Scientist: The target is a DUF4286 family protein from an Actinomycetes bacterium: MAATAMLIVQVDIDPEREDEFNRWYDDEHVPEKQATKGFYSARRFKHFTVPHRYLAIYEVENGDLVTNPEYMTQAQSEWSTSIMQAWRDWDRNVWVELSAS

The starting binder is a nanobody, numbered sequentially along its chain: QVQLQESGGGLVQAGGSLRLSCAASGSTNVIMGAGWYRQAPGKQRELVAVIKGRRTDYADSVKGRFTISRDNAKNTVYLQMDSLRPEDTAVYYCNASFWGGGFLDYWGQGTQVTVSS

This is the structural model for those sequences.
Amino acid sequence: MAATAMLIVQVDIDPEREDEFNRWYDDEHVPEKQATKGFYSARRFKHFTVPHRYLAIYEVENGDLVTNPEYMTQAQSEWSTSIMQAWRDWDRNVWVELSAS
Amino acid sequence: QVQLQESGGGLVQAGGSLRLSCAASGSTNVIMGAGWYRQAPGKQRELVAVIKGRRTDYADSVKGRFTISRDNAKNTVYLQMDSLRPEDTAVYYCNASFWGGGFLDYWGQGTQVTVSS
């Protein structure tokens, strides 16, 4: 099976919690996403010039993944709840491959 | 299930102040973004203020008089309304986005604000 969509997340993180944010992302959040059915890859990037800005790109099976009941009902850990309060800004979008049928 | 409950509305004289609250209840985690909207009789619902992370934005008609804020410990969003005018009279609604397995948006039922001259 091939991915036909991408989930793209950008986060501007509170500098005081940046190290924790990166540990949370690497130790909990990405592994959770990679264990989710229909997630085929996960890559993280730091912005080239803007400090405290990060990007996560997930290749996913299709654009319906974000409306999937199983996905939408995933429990949040206490760590996720805490660290997400430190997000200063974010953008989360799903993109569909134009050549996919 | 998340529910949003507005409070703090009422009757106030022009020049006065009110503080609206929008409290989330149920099995919700974190308010990721929120906004206040208002609708006067016979008019369309209009955006008043939004908060997303540390960013805020306001309708031109309320800038300098209204302040949106939130208290994460109480999972509550506020609208401080100062220097109220009769034209601020409306039903005020809160809207909030929550993280569950994705982002889910909810609306409150509204609270009446009436400003007398």
């Amino acid at each position: 099976m091939a991915a036909t969509a991408m989930l793209i997340v950008q986060v501007d993180i509170d500098p005081e919690r940046e190290d924790e944010f990166n540990r949370w992302y690497d130790d909990e959040h990405v592994p959770e996403k990679q264990a989710t059915k229909g997630f085929y890859s996960a890559r993280r990037f730091k912005h080239f010039t803007v400090p405290h800005r990060y990007l996560a790109i997930y290749e996913v099976e299709n654009g319906d993944l974000v409306t999937n009941p199983e996905y939408m009902t995933q429990a949040q850990s206490e760590w996720s709840t805490s660290i997400m309060q430190a997000w200063r800004d974010w953008d989360r979008n799903v993109w569909v491959e134009l050549s996919a049928s | 299930q998340v529910q949003l409950q507005e409070s703090g509305g009422g009757l106030v004289q022009a020049g006065g102040s009110l503080r609206l609250s929008c409290a989330a209840s149920g099995s919700t985690n974190v308010i990721m973004g929120a906004g206040w909207y208002r609708q006067a009789p016979g008019k369309q619902r209009e955006l008043v203020a939004v908060i997303k992370g540390r960013r805020t934005d306001y309708a031109d008609s309320v800038k300098g008089r209204f302040t949106i804020s939130r208290d994460n410990a109480k999972n509550t969003v506020y609208l401080q309304m100062d220097s109220l005018r009769p034209e601020d009279t409306a039903v005020y609604y809160c809207n909030a986005s929550f993280w569950g397995g994705g982002f889910l948006d909810y609306w409150g039922q509204g609270t009446q604000v009436t400003v007398s001259s």

Colleague: The structures and changes in binding we discuss are all computed, not measured.

Scientist: With T28->L in the binder, is binding tightened or loosened?

Colleague: Loosened, by the look of the prediction. T28 in CDR1 has no steady contact with the target, yet the leucine mutant cannot be placed with confidence. Contacts don't explain this; perhaps threonine helps shape the loop.

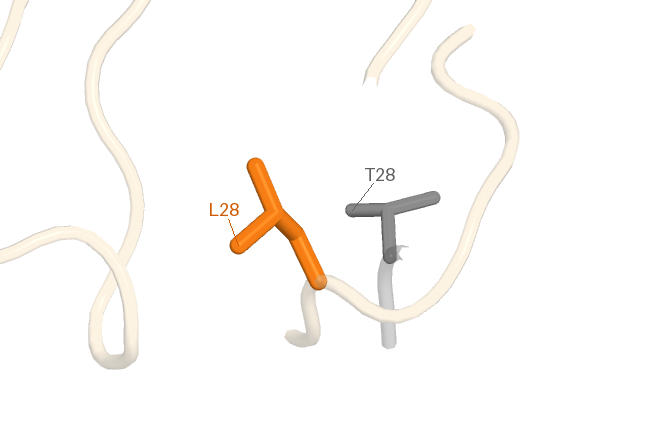
T28->L, with no target residue near enough to draw; close-ups show the old side chain in gray, the new in orange and target residues in blue. Each close-up shows one of several predicted models, with close polar atoms joined by dashes; the discussion ignores those that don't recur across predictions.

Scientist: Suppose someone swapped in M32->V. Would that be an upgrade?

Colleague: No, a predicted downgrade. M32 in CDR1 rests against the target's M84, W87 and W90, and with valine the binding pose becomes uncertain. That hydrophobic patch may need methionine's reach and flexibility.

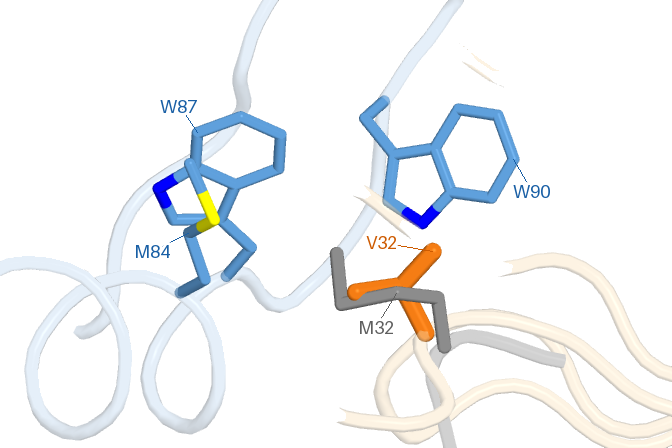
M32->V, with target residues M84, W87 and W90.

Scientist: Can you tell me whether R54->E improves or worsens binding?

Colleague: Neither; it looks neutral in the model. R54 in CDR2 lies against the target's R88 and forms a backbone hydrogen bond with it, but puts two positive charges close together. Glutamate only grazes R88, so relief from repulsion may be offset by lost contact. The starting design remains the current lead.

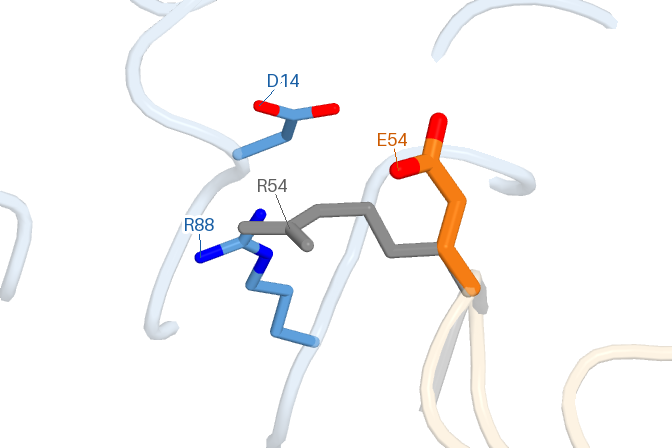
R54->E, with the old binder overlaid on the new pose and target residues D14 and R88.

Scientist: Following G53->R, how does the binder compare with the current lead?

Colleague: It is predicted to bind worse. G53 in CDR2 just brushes the target strand at W87, R88 and W90, and the mutant has no dependable pose. Arginine may be too much to fit where there was no side chain.

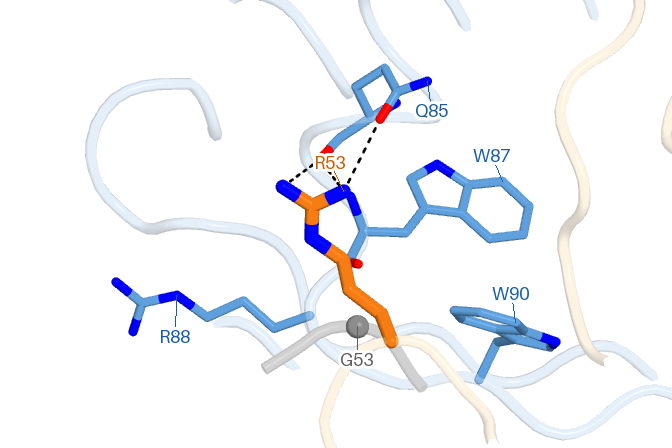
G53->R, with target residues Q85, W87, R88 and W90.

Scientist: Verdict on G100->Q?

Colleague: Detrimental, as computed. G100 in CDR3 skims the target's M72, Q74 and Q76. Glutamine leaves the placement unresolved, possibly because the loop passes too close to accommodate it.

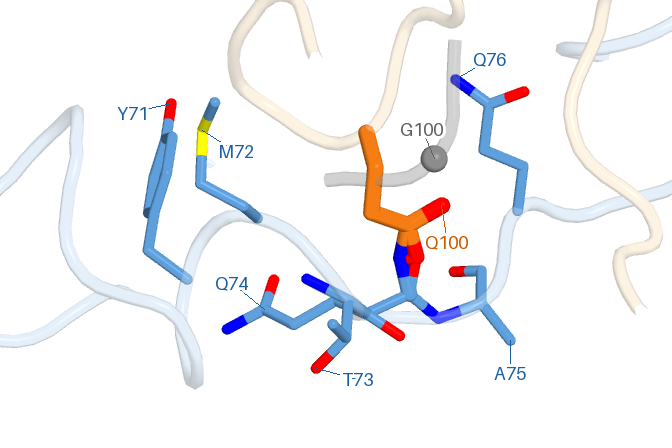
G100->Q, with target residues Y71 through Q76.

Scientist: With G53->D, is binding tightened or loosened?

Colleague: Loosened, the model suggests. An acid might seem suited to the target's nearby R88, but glycine's light contact gives way to an uncertain pose. Since both charges fare poorly at this CDR2 position, charge is probably not the main problem.

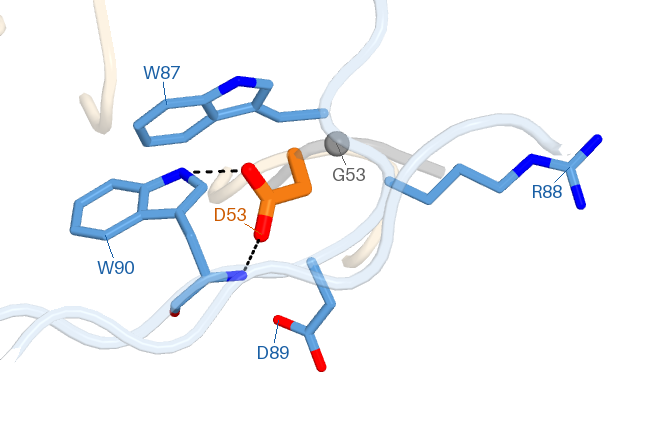
G53->D, with target residues W87 through W90.

Scientist: Would swapping in G53->F be an upgrade?

Colleague: No, a downgrade by prediction. An aromatic ring could in principle stack on the target's W87 or W90, which glycine hardly reaches, but no convincing complex emerges. A hydrophobic side chain seems no easier to accommodate.

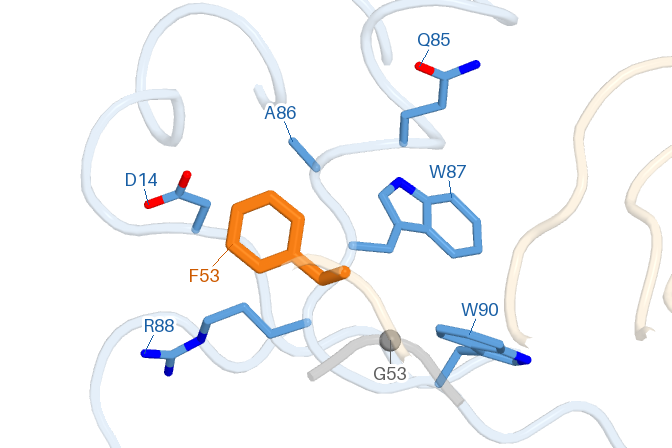
G53->F, with target residues D14, Q85 through R88, and W90.

Scientist: Does G53->S improve or worsen binding?

Colleague: It is expected to worsen it. Even little serine leaves the binder without a reliable position along the target strand. I infer that CDR2 needs glycine itself here, either for lack of room or for backbone angles that other residues adopt poorly.

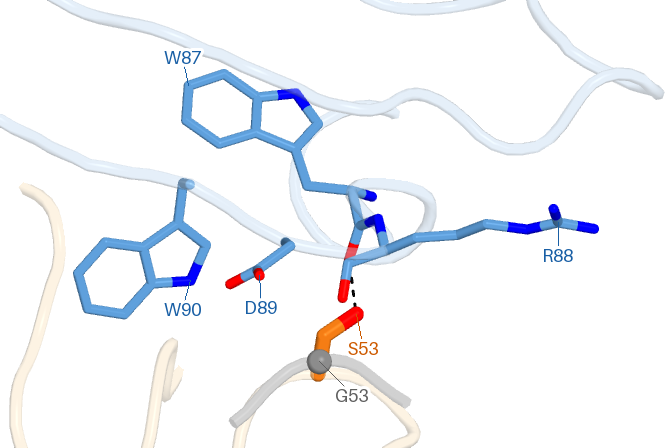
G53->S, with target residues W87 through W90.

Scientist: Following F103->L, how does the binder compare with the current lead?

Colleague: It binds comparably in the prediction. F103 in CDR3 sits against the target's W90 and R92, while leucine keeps only W90. The binder's W99 also trades contact with the target's Q76 for V9. These shifts may balance out, and the substitution is not carried forward.

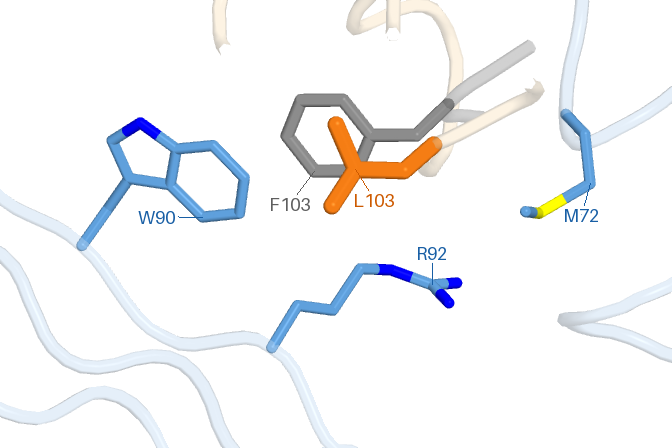
F103->L, with target residues M72, W90 and R92.

Scientist: Your verdict on G100->H?

Colleague: Predicted to be detrimental. Where glycine lightly touches the target's M72, Q74 and Q76, histidine yields no trustworthy pose. Together with glutamine, this suggests that this part of CDR3 needs to stay small or flexible.

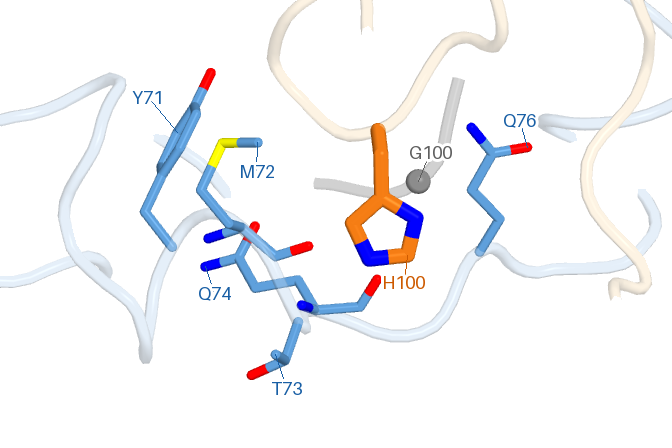
G100->H, overlaid on the earlier design's pose, with target residues Y71 through Q74 and Q76.

Scientist: Does G101->D tighten or loosen binding?

Colleague: It loosens it, going by the model. G101 in CDR3 uses its backbone to hydrogen-bond with the target's Y71 and M72. With aspartate the pose is in doubt, perhaps because a charged side chain obstructs so close an approach.

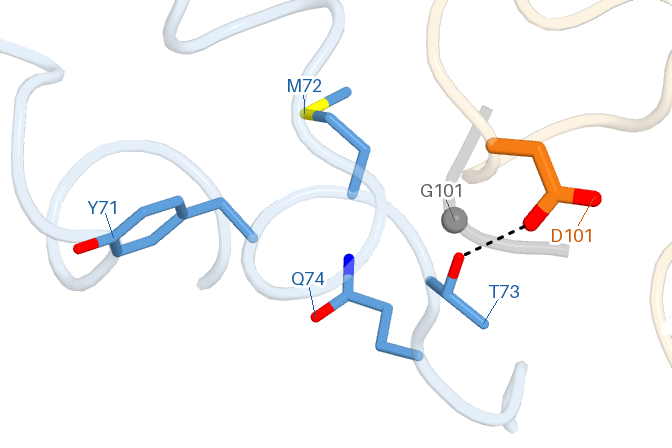
G101->D, with target residues Y71 through Q74.

Scientist: Suppose we swap in M32->Y. Is that an upgrade?

Colleague: No, a computed downgrade. Methionine's fit against the target's M84, W87 and W90 is replaced by no clear binding mode. Valine is short and branched, tyrosine bulky and rigid, so the patch seems to prefer a slender chain that can bend.

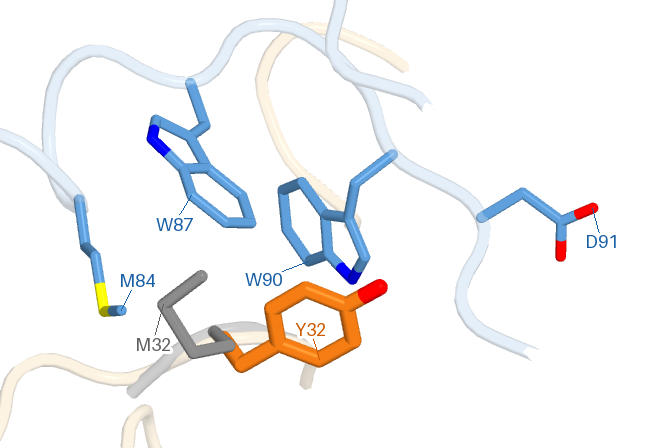
M32->Y, overlaid on the earlier design's pose, with target residues M84, W87, W90 and D91.

Scientist: Can you tell me whether V30->A improves or worsens binding?

Colleague: Worsens it, according to the prediction. V30 in CDR1 leans on Q85 in a target helix, and the alanine mutant is not reliably positioned. Valine's extra bulk probably helps seat the loop on that helix.

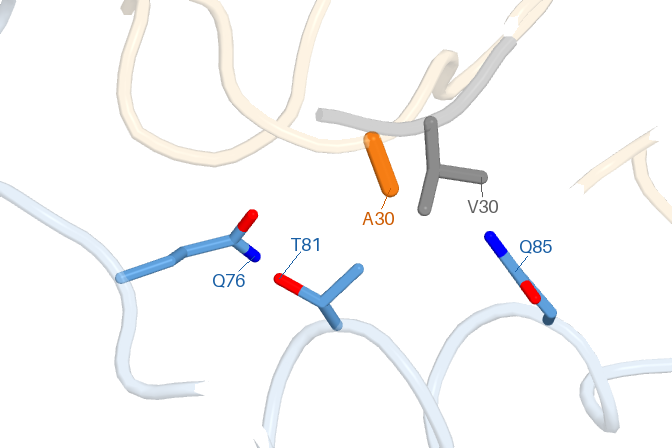
V30->A, with target residues Q76, T81 and Q85.

Scientist: After L104->V, how does the binder compare with the current lead?

Colleague: It is predicted to bind better. Both residues at this CDR3 position touch the target's M72, so the contacts don't explain the gain. Valine stays hydrophobic, and its compact, branched shape may steady the loop. This mutant becomes the current lead.

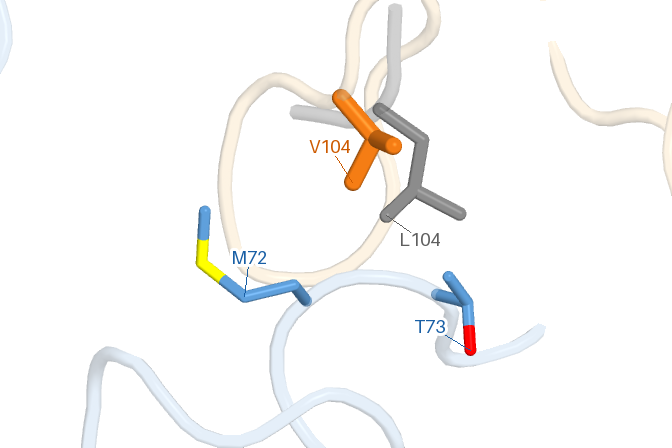
L104->V, with target residues M72 and T73.

Scientist: Verdict on W99->Y?

Colleague: Beneficial, as modelled. W99 in CDR3 lies against the target's Q76, M84 and R92. Tyrosine keeps Q76 and M84, gives up R92, reaches H29 and hydrogen-bonds to K33. Its ring preserves packing while its hydroxyl can accept a bond from lysine, a plausible source of the gain.

The surroundings shift too. The binder's V30 now touches the target's T81, and G100 gains a backbone bond to Q74, while G101 loses its bonds to Y71 and M72. The current lead now carries L104->V/W99->Y.

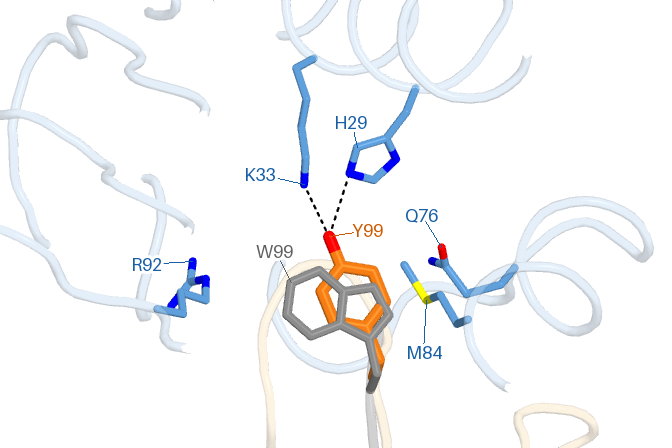
W99->Y, with target residues H29, K33, Q76, M84 and R92.

Scientist: With F103->M, is binding tightened or loosened?

Colleague: Greatly loosened, in the prediction. Methionine keeps the target's W90 but loses R92, and CDR3 slips back toward its earlier arrangement. The binder's G101 regains its bonds to Y71 and M72, while Y99 loses H29 and K33, and G100 loses Q74.

Leucine also gave up R92, with little effect, but that was alongside W99 and L104. My inference is that phenylalanine's rigid ring matters more in the current lead, where it may support the arrangement around Y99. F103 stays.

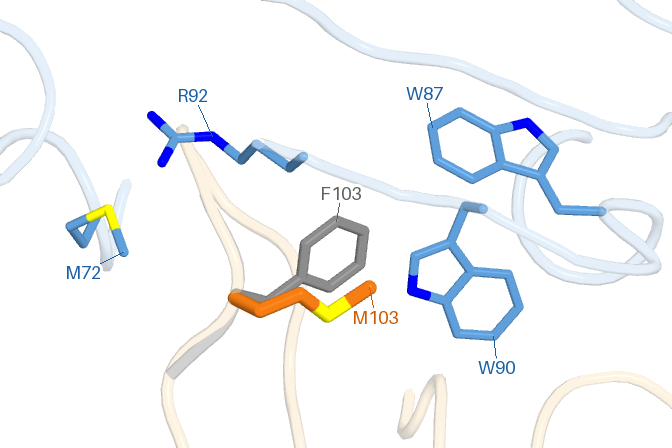
F103->M, with target residues M72, W87, W90 and R92.

Scientist: Suppose someone swapped in R54->V. Would that be an upgrade?

Colleague: Yes, a predicted upgrade, and it is kept. In the current lead, R54 in CDR2 merely holds its positive charge near the target's R88. Valine removes that repulsion, nestles against R88 and restores the backbone hydrogen bond. Its preference for extended backbone shapes may suit pairing with a strand. Glutamate also removed the like charge but made little contact, so fit seems to matter as well.

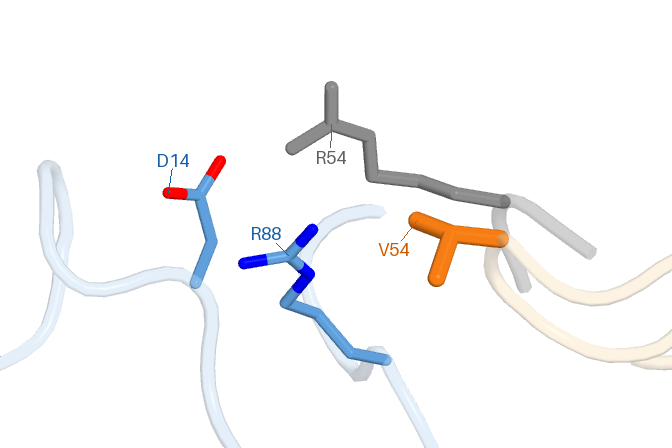
R54->V, with target residues D14 and R88.

Scientist: Which design is best overall?

Colleague: The one with R54->V/W99->Y/L104->V. It is predicted to bind far better than the start, with moderate confidence in the modelled interface. Its sequence is: QVQLQESGGGLVQAGGSLRLSCAASGSTNVIMGAGWYRQAPGKQRELVAVIKGVRTDYADSVKGRFTISRDNAKNTVYLQMDSLRPEDTAVYYCNASFYGGGFVDYWGQGTQVTVSS

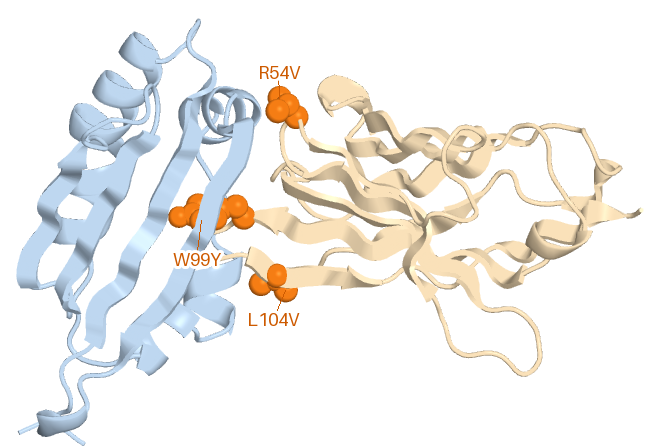
The final complex, with the target pale blue, the binder pale orange and side chains that differ from the start as orange spheres.

Scientist: So what does this target want from a binder?

Colleague: The predictions favor hydrophobic side chains of particular shapes, combined with close backbone contact. The target's M84, W87 and W90 suit a flexible methionine at binder position 32, while W90 and R92 suit phenylalanine at 103. Tyrosine at 99 offers both a ring for H29, Q76 and M84 and a hydrogen bond for K33. Compact valines work at 30 against Q85, at 54 against R88 and at 104 against M72.

Other binder residues contribute in the final model, though none was varied. K52 forms a salt bridge with the target's D89 and bonds to the backbone of W90, N29 bonds to the backbone of Q74 and Q76, and framework N72 touches Q85.

The predictions also favor keeping glycine at binder positions 53, 100 and 101, and threonine at 28. They argue against a positive charge at 54 facing R88, trimming V30, making position 32 short or bulky, and giving up the ring at 103 once Y99 is in place.